The target was NADPH-dependent 7-cyano-7-deazaguanine reductase, an enzyme of queuosine biosynthesis, or possibly one domain of it. The site was a largely helical surface mixing charged and aliphatic side chains, and the binder was a nanobody. All structures and outcomes here were computed, and none rests on a binding measurement.

Target sequence: MLDAEKLRELRSILKTIPNEFEGREYTVELFTEELTSRCPFRGLPDFYRLRLIYVPDRDLVELKSLKFYLQGFRDVGITHESLLNVIFEDLLDLLKPRYLRAELYVNVRGGIRTTVRREHGEPCGTACGVREGTIPEGR

Starting nanobody: QVQLQESGGGLVQAGGSLRLSCAVSGILISDASLYWYRQAPGKQRELVAIITVSGLTFYADSAKGRFTISRDNTKNTVYLQMDNLKPEDTAVYYCNALRRKSDYWGQGTQVTVSS

This is the structural model for those sequences.
């Protein structure tokens, strides 16, 4: 089941660095294939790919802390939907970006493929563009 | 200046209920994640409940089914409803807000549950 104390500890891992181009509009896109959590009912591991896209305001997420934050979910019993939403809300609060989009792709052998998506704010104007990625899961 | 002020603590019989309040000034609680912690004498401070910016709630195992975190954005106040209280719930209860990288803490309110 979902461990509130663990979620709070993970949130504290996240750090920022200043956006030195705060007056300019641009997109940061991050992708990882190394996200794992546990099934909340059986405790078996679940494997994911995660795509994060944001238009920064004042702060950028510090990537070393983001790596450790994401790795920390390895021991968390959580549904796919809750995982995406916890990550999304933590980053939204941390960064308070002009735009945030998160896409979680579940690597499950056989059966149902799950994608969870959430979005907040306005994407960059046409000059910087926000595009669907070329994620290996069927398109 | 950010300030968090807890209230609603006191002495209660086992099986009873209390509602704790945390009045917040200096930030909007709609813009922060809110937490209740507690600390019993001689023990480490422990998390009790979380309410996220969007209103998603999480509970420690010791609180599940008995405690409810909530908030009223118009009063800028977060609450902890504690039902079916037990002597082991005796502690100082602290309100905590996290906004971006900044942690803000209240001074705590004492809850004492007698058998």
């Amino acid at each position: 089941m979902l461990d509130a104390e663990k979620l709070r500890e993970l949130r504290s891992i996240l750090k920022t660095i200043p956006n030195e181009f705060e007056g300019r509009e641009y997109t940061v896109e991050l992708f990882t294939e190394e996200l794992t959590s546990r099934c909340p009912f059986r405790g078996l591991p679940d494997f994911y790919r995660l795509r994060l896209i944001y238009v920064p305001d004042r702060d950028l997420v510090e990537l070393k802390s983001l790596k450790f934050y994401l790795q920390g979910f390895r021991d968390v019993g959580i549904t796919h939907e809750s995982l995406l939403n916890v990550i999304f809300e933590d980053l939204l609060d941390l960064l308070k970006p002009r735009y945030l989009r998160a896409e979680l792709y579940v690597n499950v052998r056989g059966g149902i493929r799950t994608t969870v998506r959430r979005e907040h704010g306005e994407p960059c104007g046409t000059a910087c563009g926000v595009r669907e990625g070329t994620i290996p899961e069927g398109r | 200046q950010v300030q968090l002020q807890e209230s609603g603590g006191g002495l209660v019989q086992a099986g009873g209920s209390l509602r704790l309040s945390c009045a917040v000034s200096g930030i909007l609680i709609s813009d922060a994640s809110l937490y209740w912690y507690r600390q019993a004498p001689g023990k480490q401070r422990e998390l009790v409940a979380i309410i996220t910016v969007s209103g998603l709630t999480f509970y420690a195992d010791s609180a599940k089914g008995r405690f409810t975190i909530s908030r009223d954005n118009t009063k800028n106040t977060v609450y902890l409803q504690m039902d079916n209280l037990k002597p082991e719930d005796t502690a100082v209860y602290y309100c905590n807000a996290l906004r971006r990288k900044s942690d803000y803490w209240g001074q705590g309110t004492q809850v004492t549950v007698s058998s």

Residues are numbered sequentially along each chain, with no antibody numbering scheme. Every substitution was made in the nanobody, on the running best.

## Trial 1

Ile50 to Lys, Leu56 to Ala, Leu98 to Ile and Lys101 to Pro together ranked lower than the start. Ile50 had rested against target Ala4, Leu98 against target Arg11, and Lys101 had hydrogen-bonded to target Thr16. The variant could not be placed reliably, but a charge beside a methyl group may have been costly.

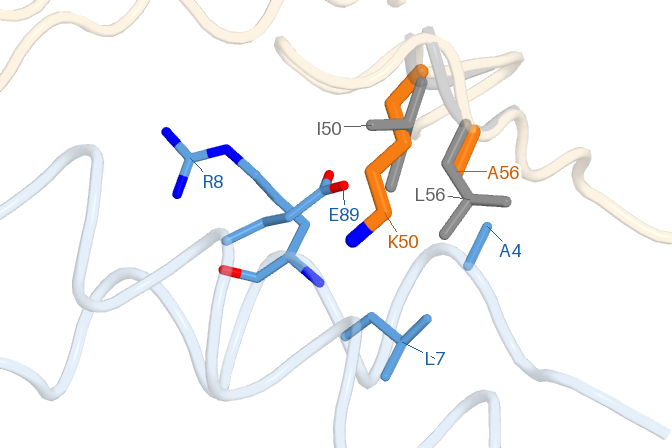
Ile50 to Lys and Leu56 to Ala overlaid on the earlier pose near target Ala4 and Glu89, with old side chains gray, new ones orange and target residues blue. These views use one predicted model apiece and draw its polar contacts as dashes; the text counts only contacts that most of the models share.

## Trial 2

Arg99 to Lys with Arg100 to Gln left predicted affinity about level. Both arginines had sat near the like charge of target Arg58. That proximity disappeared, but position 100 traded its salt bridge with target Asp59 for a hydrogen bond, and binder Asp31 lost its salt bridge to target Lys96. Relief and loss may have cancelled, and the start remained the running best.

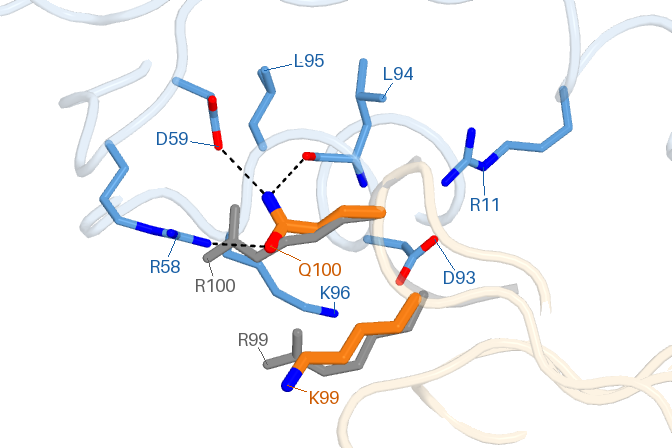
Arg99 to Lys and Arg100 to Gln near target Arg58, Asp59 and Lys96.

## Trial 3

With Arg99 to Asn and Asp103 to Trp, computed binding went down. Asp103 had formed a salt bridge with target Arg8, which tryptophan cannot do. That is a plausible cause, although no dependable pose emerged.

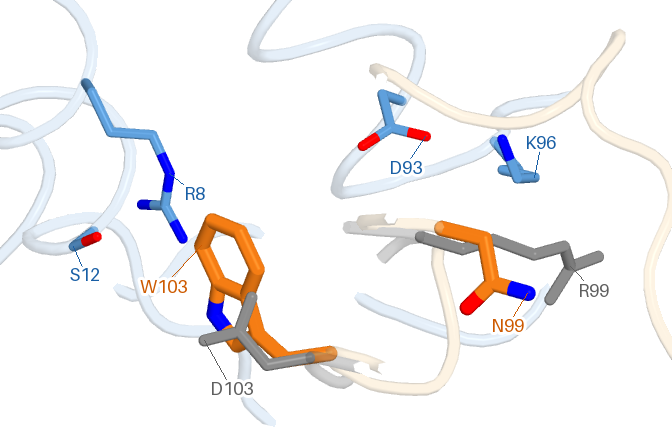
Arg99 to Asn and Asp103 to Trp on the earlier pose, near target Arg8 and Asp93.

## Trial 4

Tyr35 to Arg plus Phe58 to Tyr was computed to be unfavorable. Tyr35 had lain against target Arg8, and Phe58 against target Leu2, Leu7 and Val86. The new placement was uncertain, but the pair risked charge repulsion at one spot and a hydroxyl among hydrocarbons at the other.

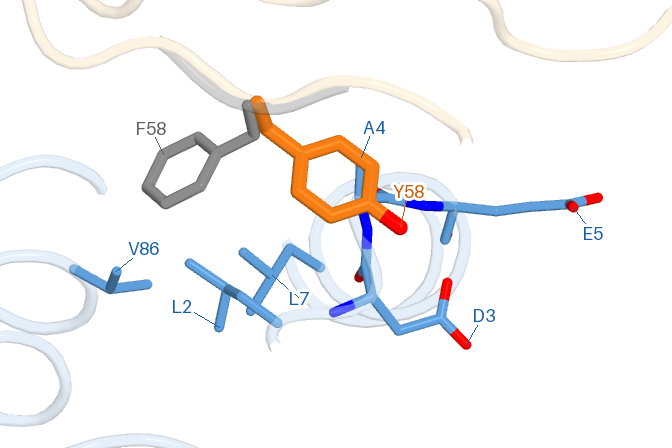
Phe58 to Tyr on the earlier pose, beside target Leu2, Leu7 and Val86.

## Trial 5

Asp31 to Val, Phe58 to Tyr, Asn96 to Glu and Leu98 to Ile gave what was expected to be a weaker binder. Valine could not reproduce the salt bridge from Asp31 to target Lys96. With four changes and no trustworthy pose, the cause stayed open.

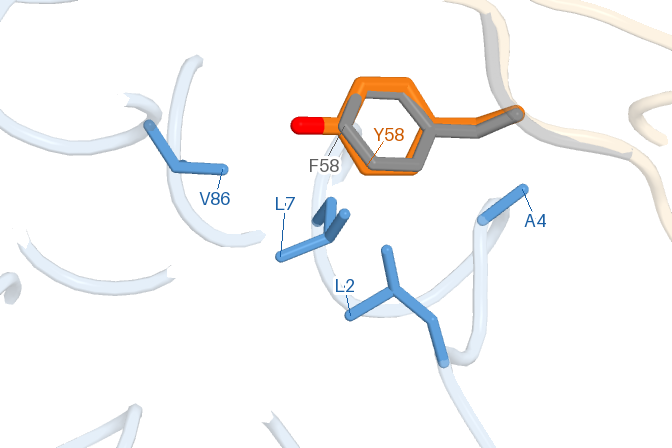
Phe58 to Tyr overlaid near target Leu2, Ala4 and Leu7.

## Trial 6

Predicted affinity fell with Ser54 to Leu, Phe58 to Pro, Leu98 to Ala and Arg99 to His. Ser54 had hydrogen-bonded to target Glu89, and alanine offered less surface to target Arg11. Proline, lacking an amide hydrogen, might also have disturbed the binder's strand. The variant's position was unresolved.

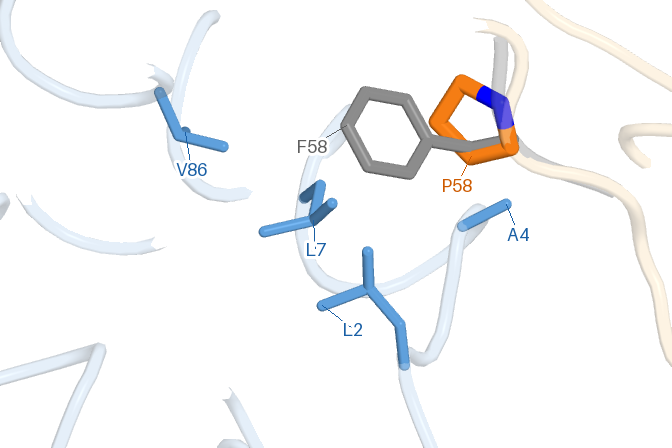
Phe58 to Pro on the earlier pose, by target Leu2, Leu7 and Val86.

## Trial 7

Val53 to Leu and Leu98 to Asn ranked lower. The old side chains had leaned on target Asp93 and Arg11 respectively. Asparagine may suit the aliphatic stem of arginine less well than leucine does, though the new contacts could not be established.

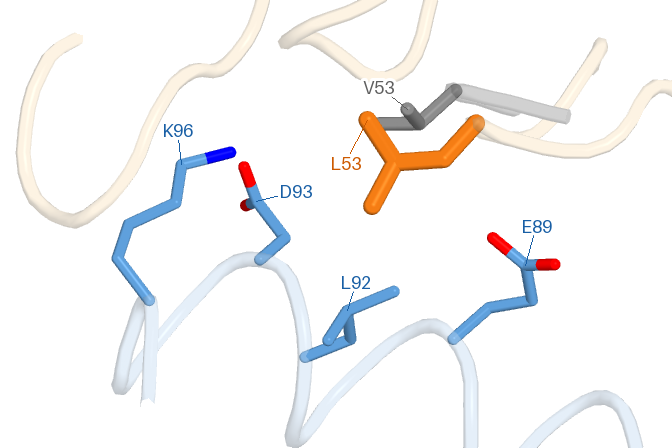
Val53 to Leu near target Glu89, Leu92 and Asp93.

## Trial 8

Val53 to Thr with Ser54 to Pro lowered computed binding. Threonine added polarity where valine had met target Asp93, while proline removed the hydroxyl facing target Glu89 and constrained the backbone. The loop's shape may have suffered, but the modelled complex was too uncertain to tell.

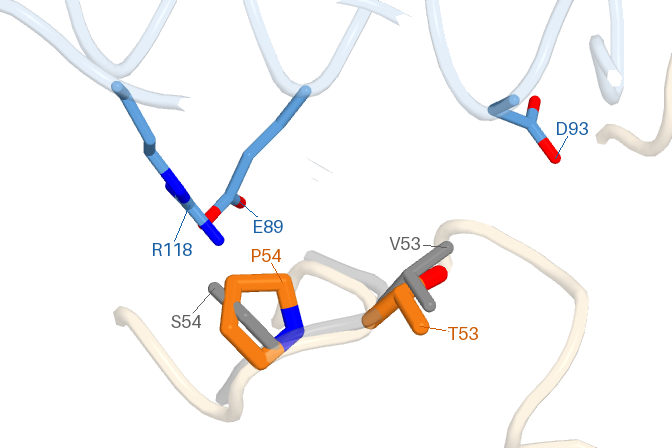
Val53 to Thr and Ser54 to Pro on the earlier pose, near target Glu89 and Asp93.

## Trial 9

Tyr35 to Trp and Tyr59 to Trp were computed to be unfavorable together. Tyr35 had contacted target Arg8, while Tyr59 only grazed target Leu2 and Ala4. No clear binding mode resulted, and crowding by the larger rings is only a guess.

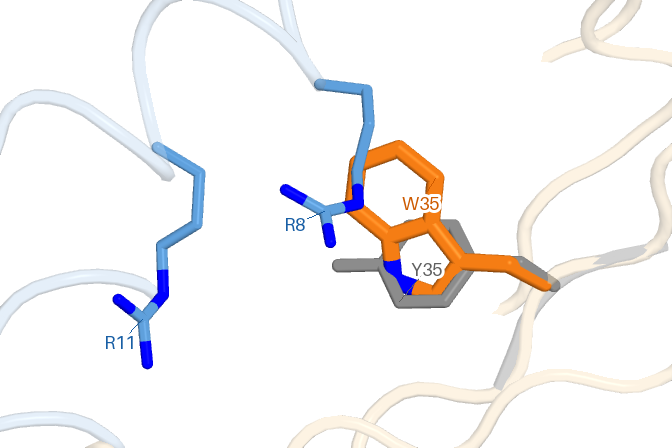
Tyr35 to Trp overlaid beside target Arg8 and Arg11.

## Trial 10

For Ile50 to Asp with Ser54 to His, predicted affinity dropped. The placement was doubtful, but as in trial 1, a charge had replaced the hydrophobic partner of target Ala4. Histidine also displaced the serine bonded to target Glu89.

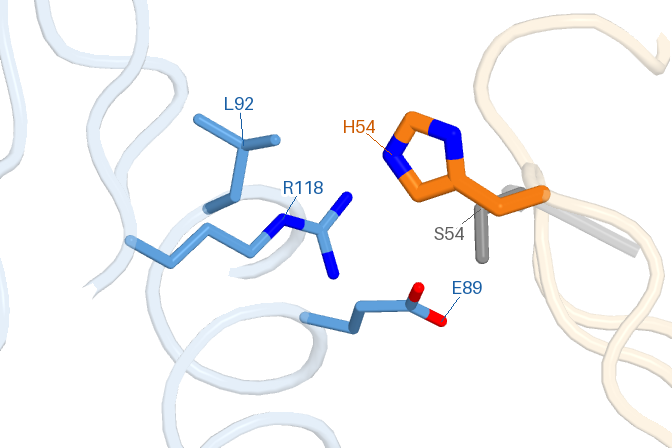
Ser54 to His on the earlier pose, near target Glu89, Leu92 and Arg118.

## Trial 11

Thr52 to Arg and Leu56 to Asp ranked lower. Thr52 had hydrogen-bonded to target Glu89, which Leu56 just brushed. Arginine could have been too long for the space, or aspartate repelled by the glutamate, but no reliable structure settled it.

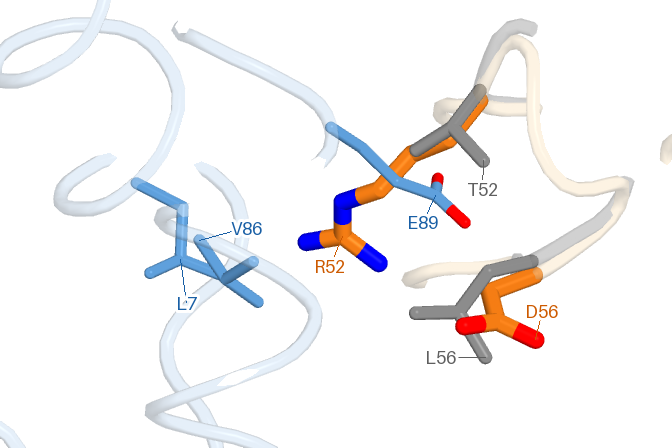
Thr52 to Arg and Leu56 to Asp overlaid near target Val86 and Glu89.

## Trial 12

Ser102 to Asp and Asp103 to Glu raised predicted affinity, and both were carried forward. Position 102 had no lasting target contact before or after, and position 103 kept its salt bridge to target Arg8. These contacts did not explain the gain, though glutamate's longer reach or the added negative charge might have helped.

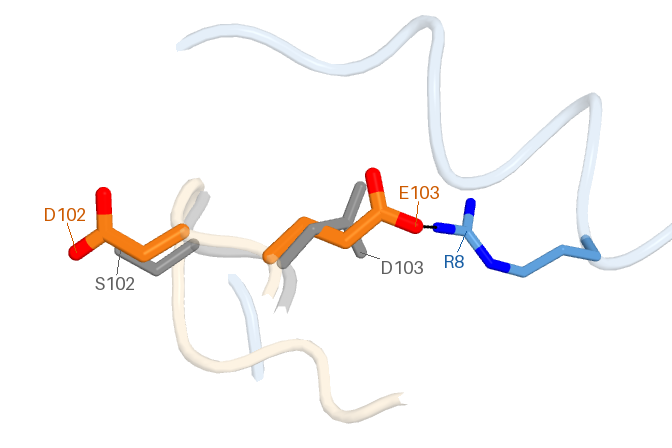
Ser102 to Asp and Asp103 to Glu, with target Arg8.

## Trial 13

Ser33 to Ile, Tyr35 to Asp, Ile50 to Leu and Arg100 to Ser ranked far below the new running best. The set removed the ring against target Arg8 and the long side chain reaching target Arg58, Asp59 and Lys96. Losing both may have been too much, and no credible pose remained.

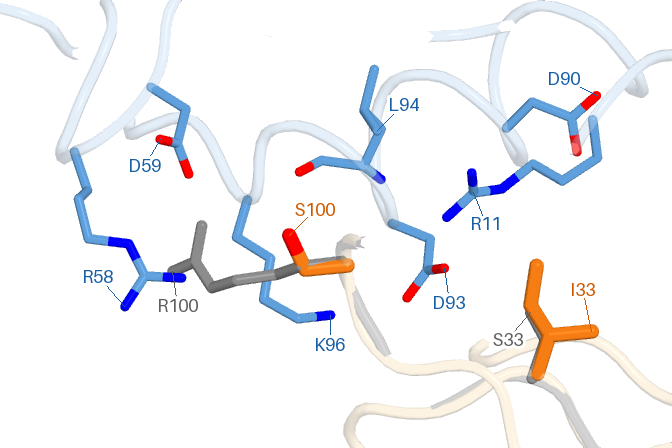
Ser33 to Ile and Arg100 to Ser on the earlier pose, near target Arg58, Asp59 and Asp93.

## Trial 14

Computed binding went down sharply with Thr52 to Gly, Val53 to Leu, Phe58 to Ile and Leu98 to Asn. This repeated the pair from trial 7, altered the contact with target Leu2 and Leu7, and probably loosened CDR2 through glycine. The new interface was undefined, so no single substitution could be blamed.

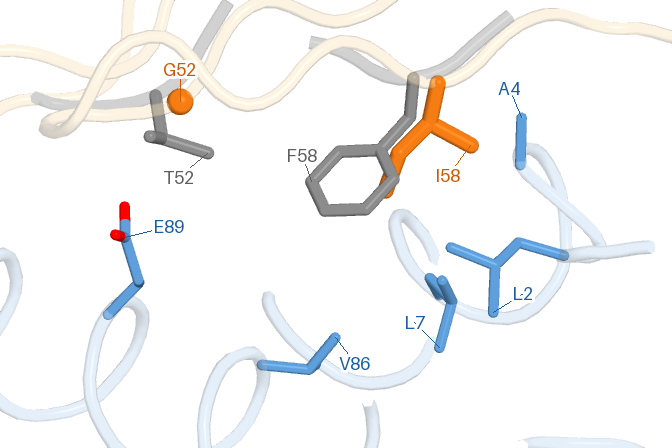
Thr52 to Gly and Phe58 to Ile near target Leu2, Leu7 and Glu89.

## Trial 15

Ile29 to Val with Phe58 to Val was expected to give a stronger binder, and became the running best. Position 29 made no persistent target contact either way. Val58 kept phenylalanine's contacts with target Leu2 and Leu7 and added Ala4, suggesting that a compact side chain fitted this patch well, although it was not tested alone.

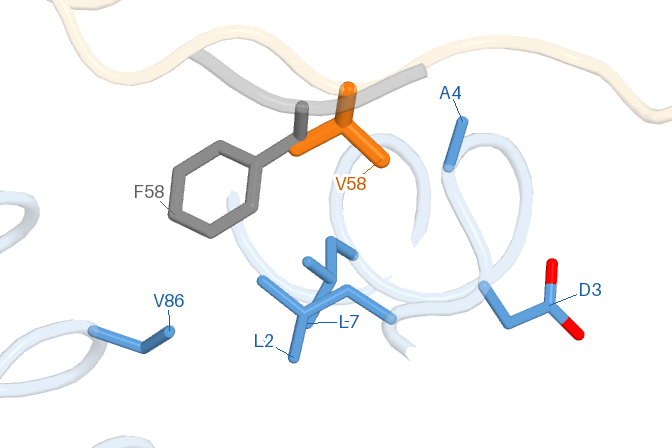
Phe58 to Val among target Leu2, Ala4 and Leu7.

## Trial 16

Leu28 to Ser, Leu34 to Phe, Thr52 to Ala and Ser54 to Leu ranked higher, and all were kept. Positions 28 and 34 had no regular contact with the target. Two hydroxyls that had bonded to target Glu89 gave way to nonpolar contact with it, and Leu54 also reached target Leu92 and His120. The backbones of binder Val53 and Leu54 now hydrogen-bonded to Glu89, and binder Leu56 met target Val86.

The loop apparently buried more surface while still satisfying the glutamate. Leu54 had also appeared in trial 6, so its companions evidently mattered.

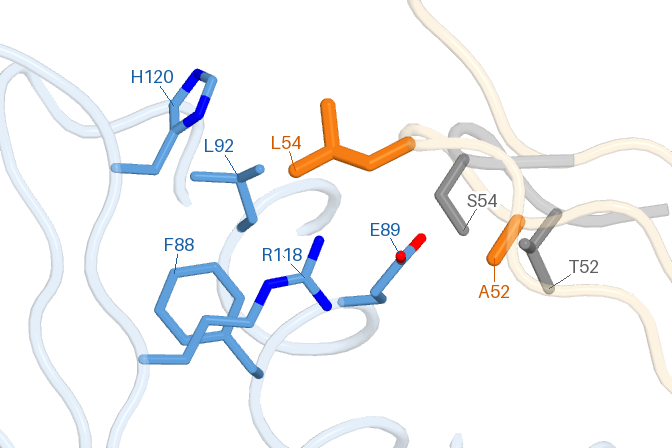
Thr52 to Ala and Ser54 to Leu beside target Glu89, Leu92 and His120.

## Trial 17

Ser33 to Gly and Lys101 to Asn were computed to be unfavorable. Position 33 still only skimmed target Asp93, and Asn101 hydrogen-bonded to target Thr16, which lysine had by then hardly reached. However, binder Val53 lost its backbone bond to target Glu89 and Leu56 its contact with target Val86, which may have outweighed the new bond.

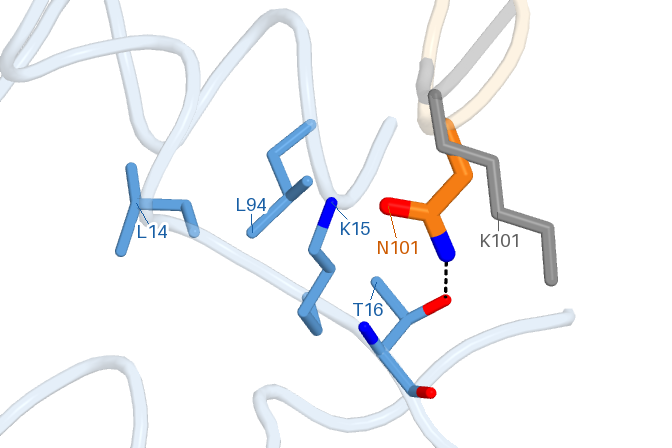
Lys101 to Asn near target Lys15 and Thr16.

## What the predictions favor

The best design came from trial 16 and included the substitutions of trials 12 and 15. It ranked far higher than the start, with a confidently predicted interface.

Final nanobody: QVQLQESGGGLVQAGGSLRLSCAVSGISVSDASFYWYRQAPGKQRELVAIIAVLGLTVYADSAKGRFTISRDNTKNTVYLQMDNLKPEDTAVYYCNALRRKDEYWGQGTQVTVSS

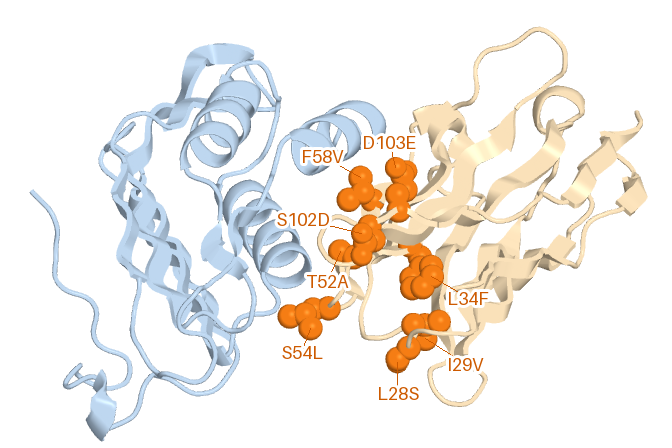
The final complex, with the target pale blue, the binder pale orange and side chains differing from the start as orange spheres.

The predictions favor aliphatic side chains across CDR2: Ile50 and Val58 against the target's Leu2, Ala4 and Leu7 patch, and Ala52, Val53, Leu54 and Leu56 along the target helix from Val86 to Asp93, with backbone hydrogen bonds serving Glu89. Around these, they favor binder acids at 31 and 103 facing target Lys96 and Arg8, Tyr35 and framework Leu47 against target Arg8, and Leu98 against target Arg11. Binder Arg100 paired with target Asp59, though glutamine was tolerated there alongside Lys99.

Variants with charges at binder positions 50, 52 or 56, prolines in CDR2, or replacements for Tyr35 or Leu98 all ranked lower. Since those substitutions always came in groups, they are best avoided as risks, with their individual effects still unknown.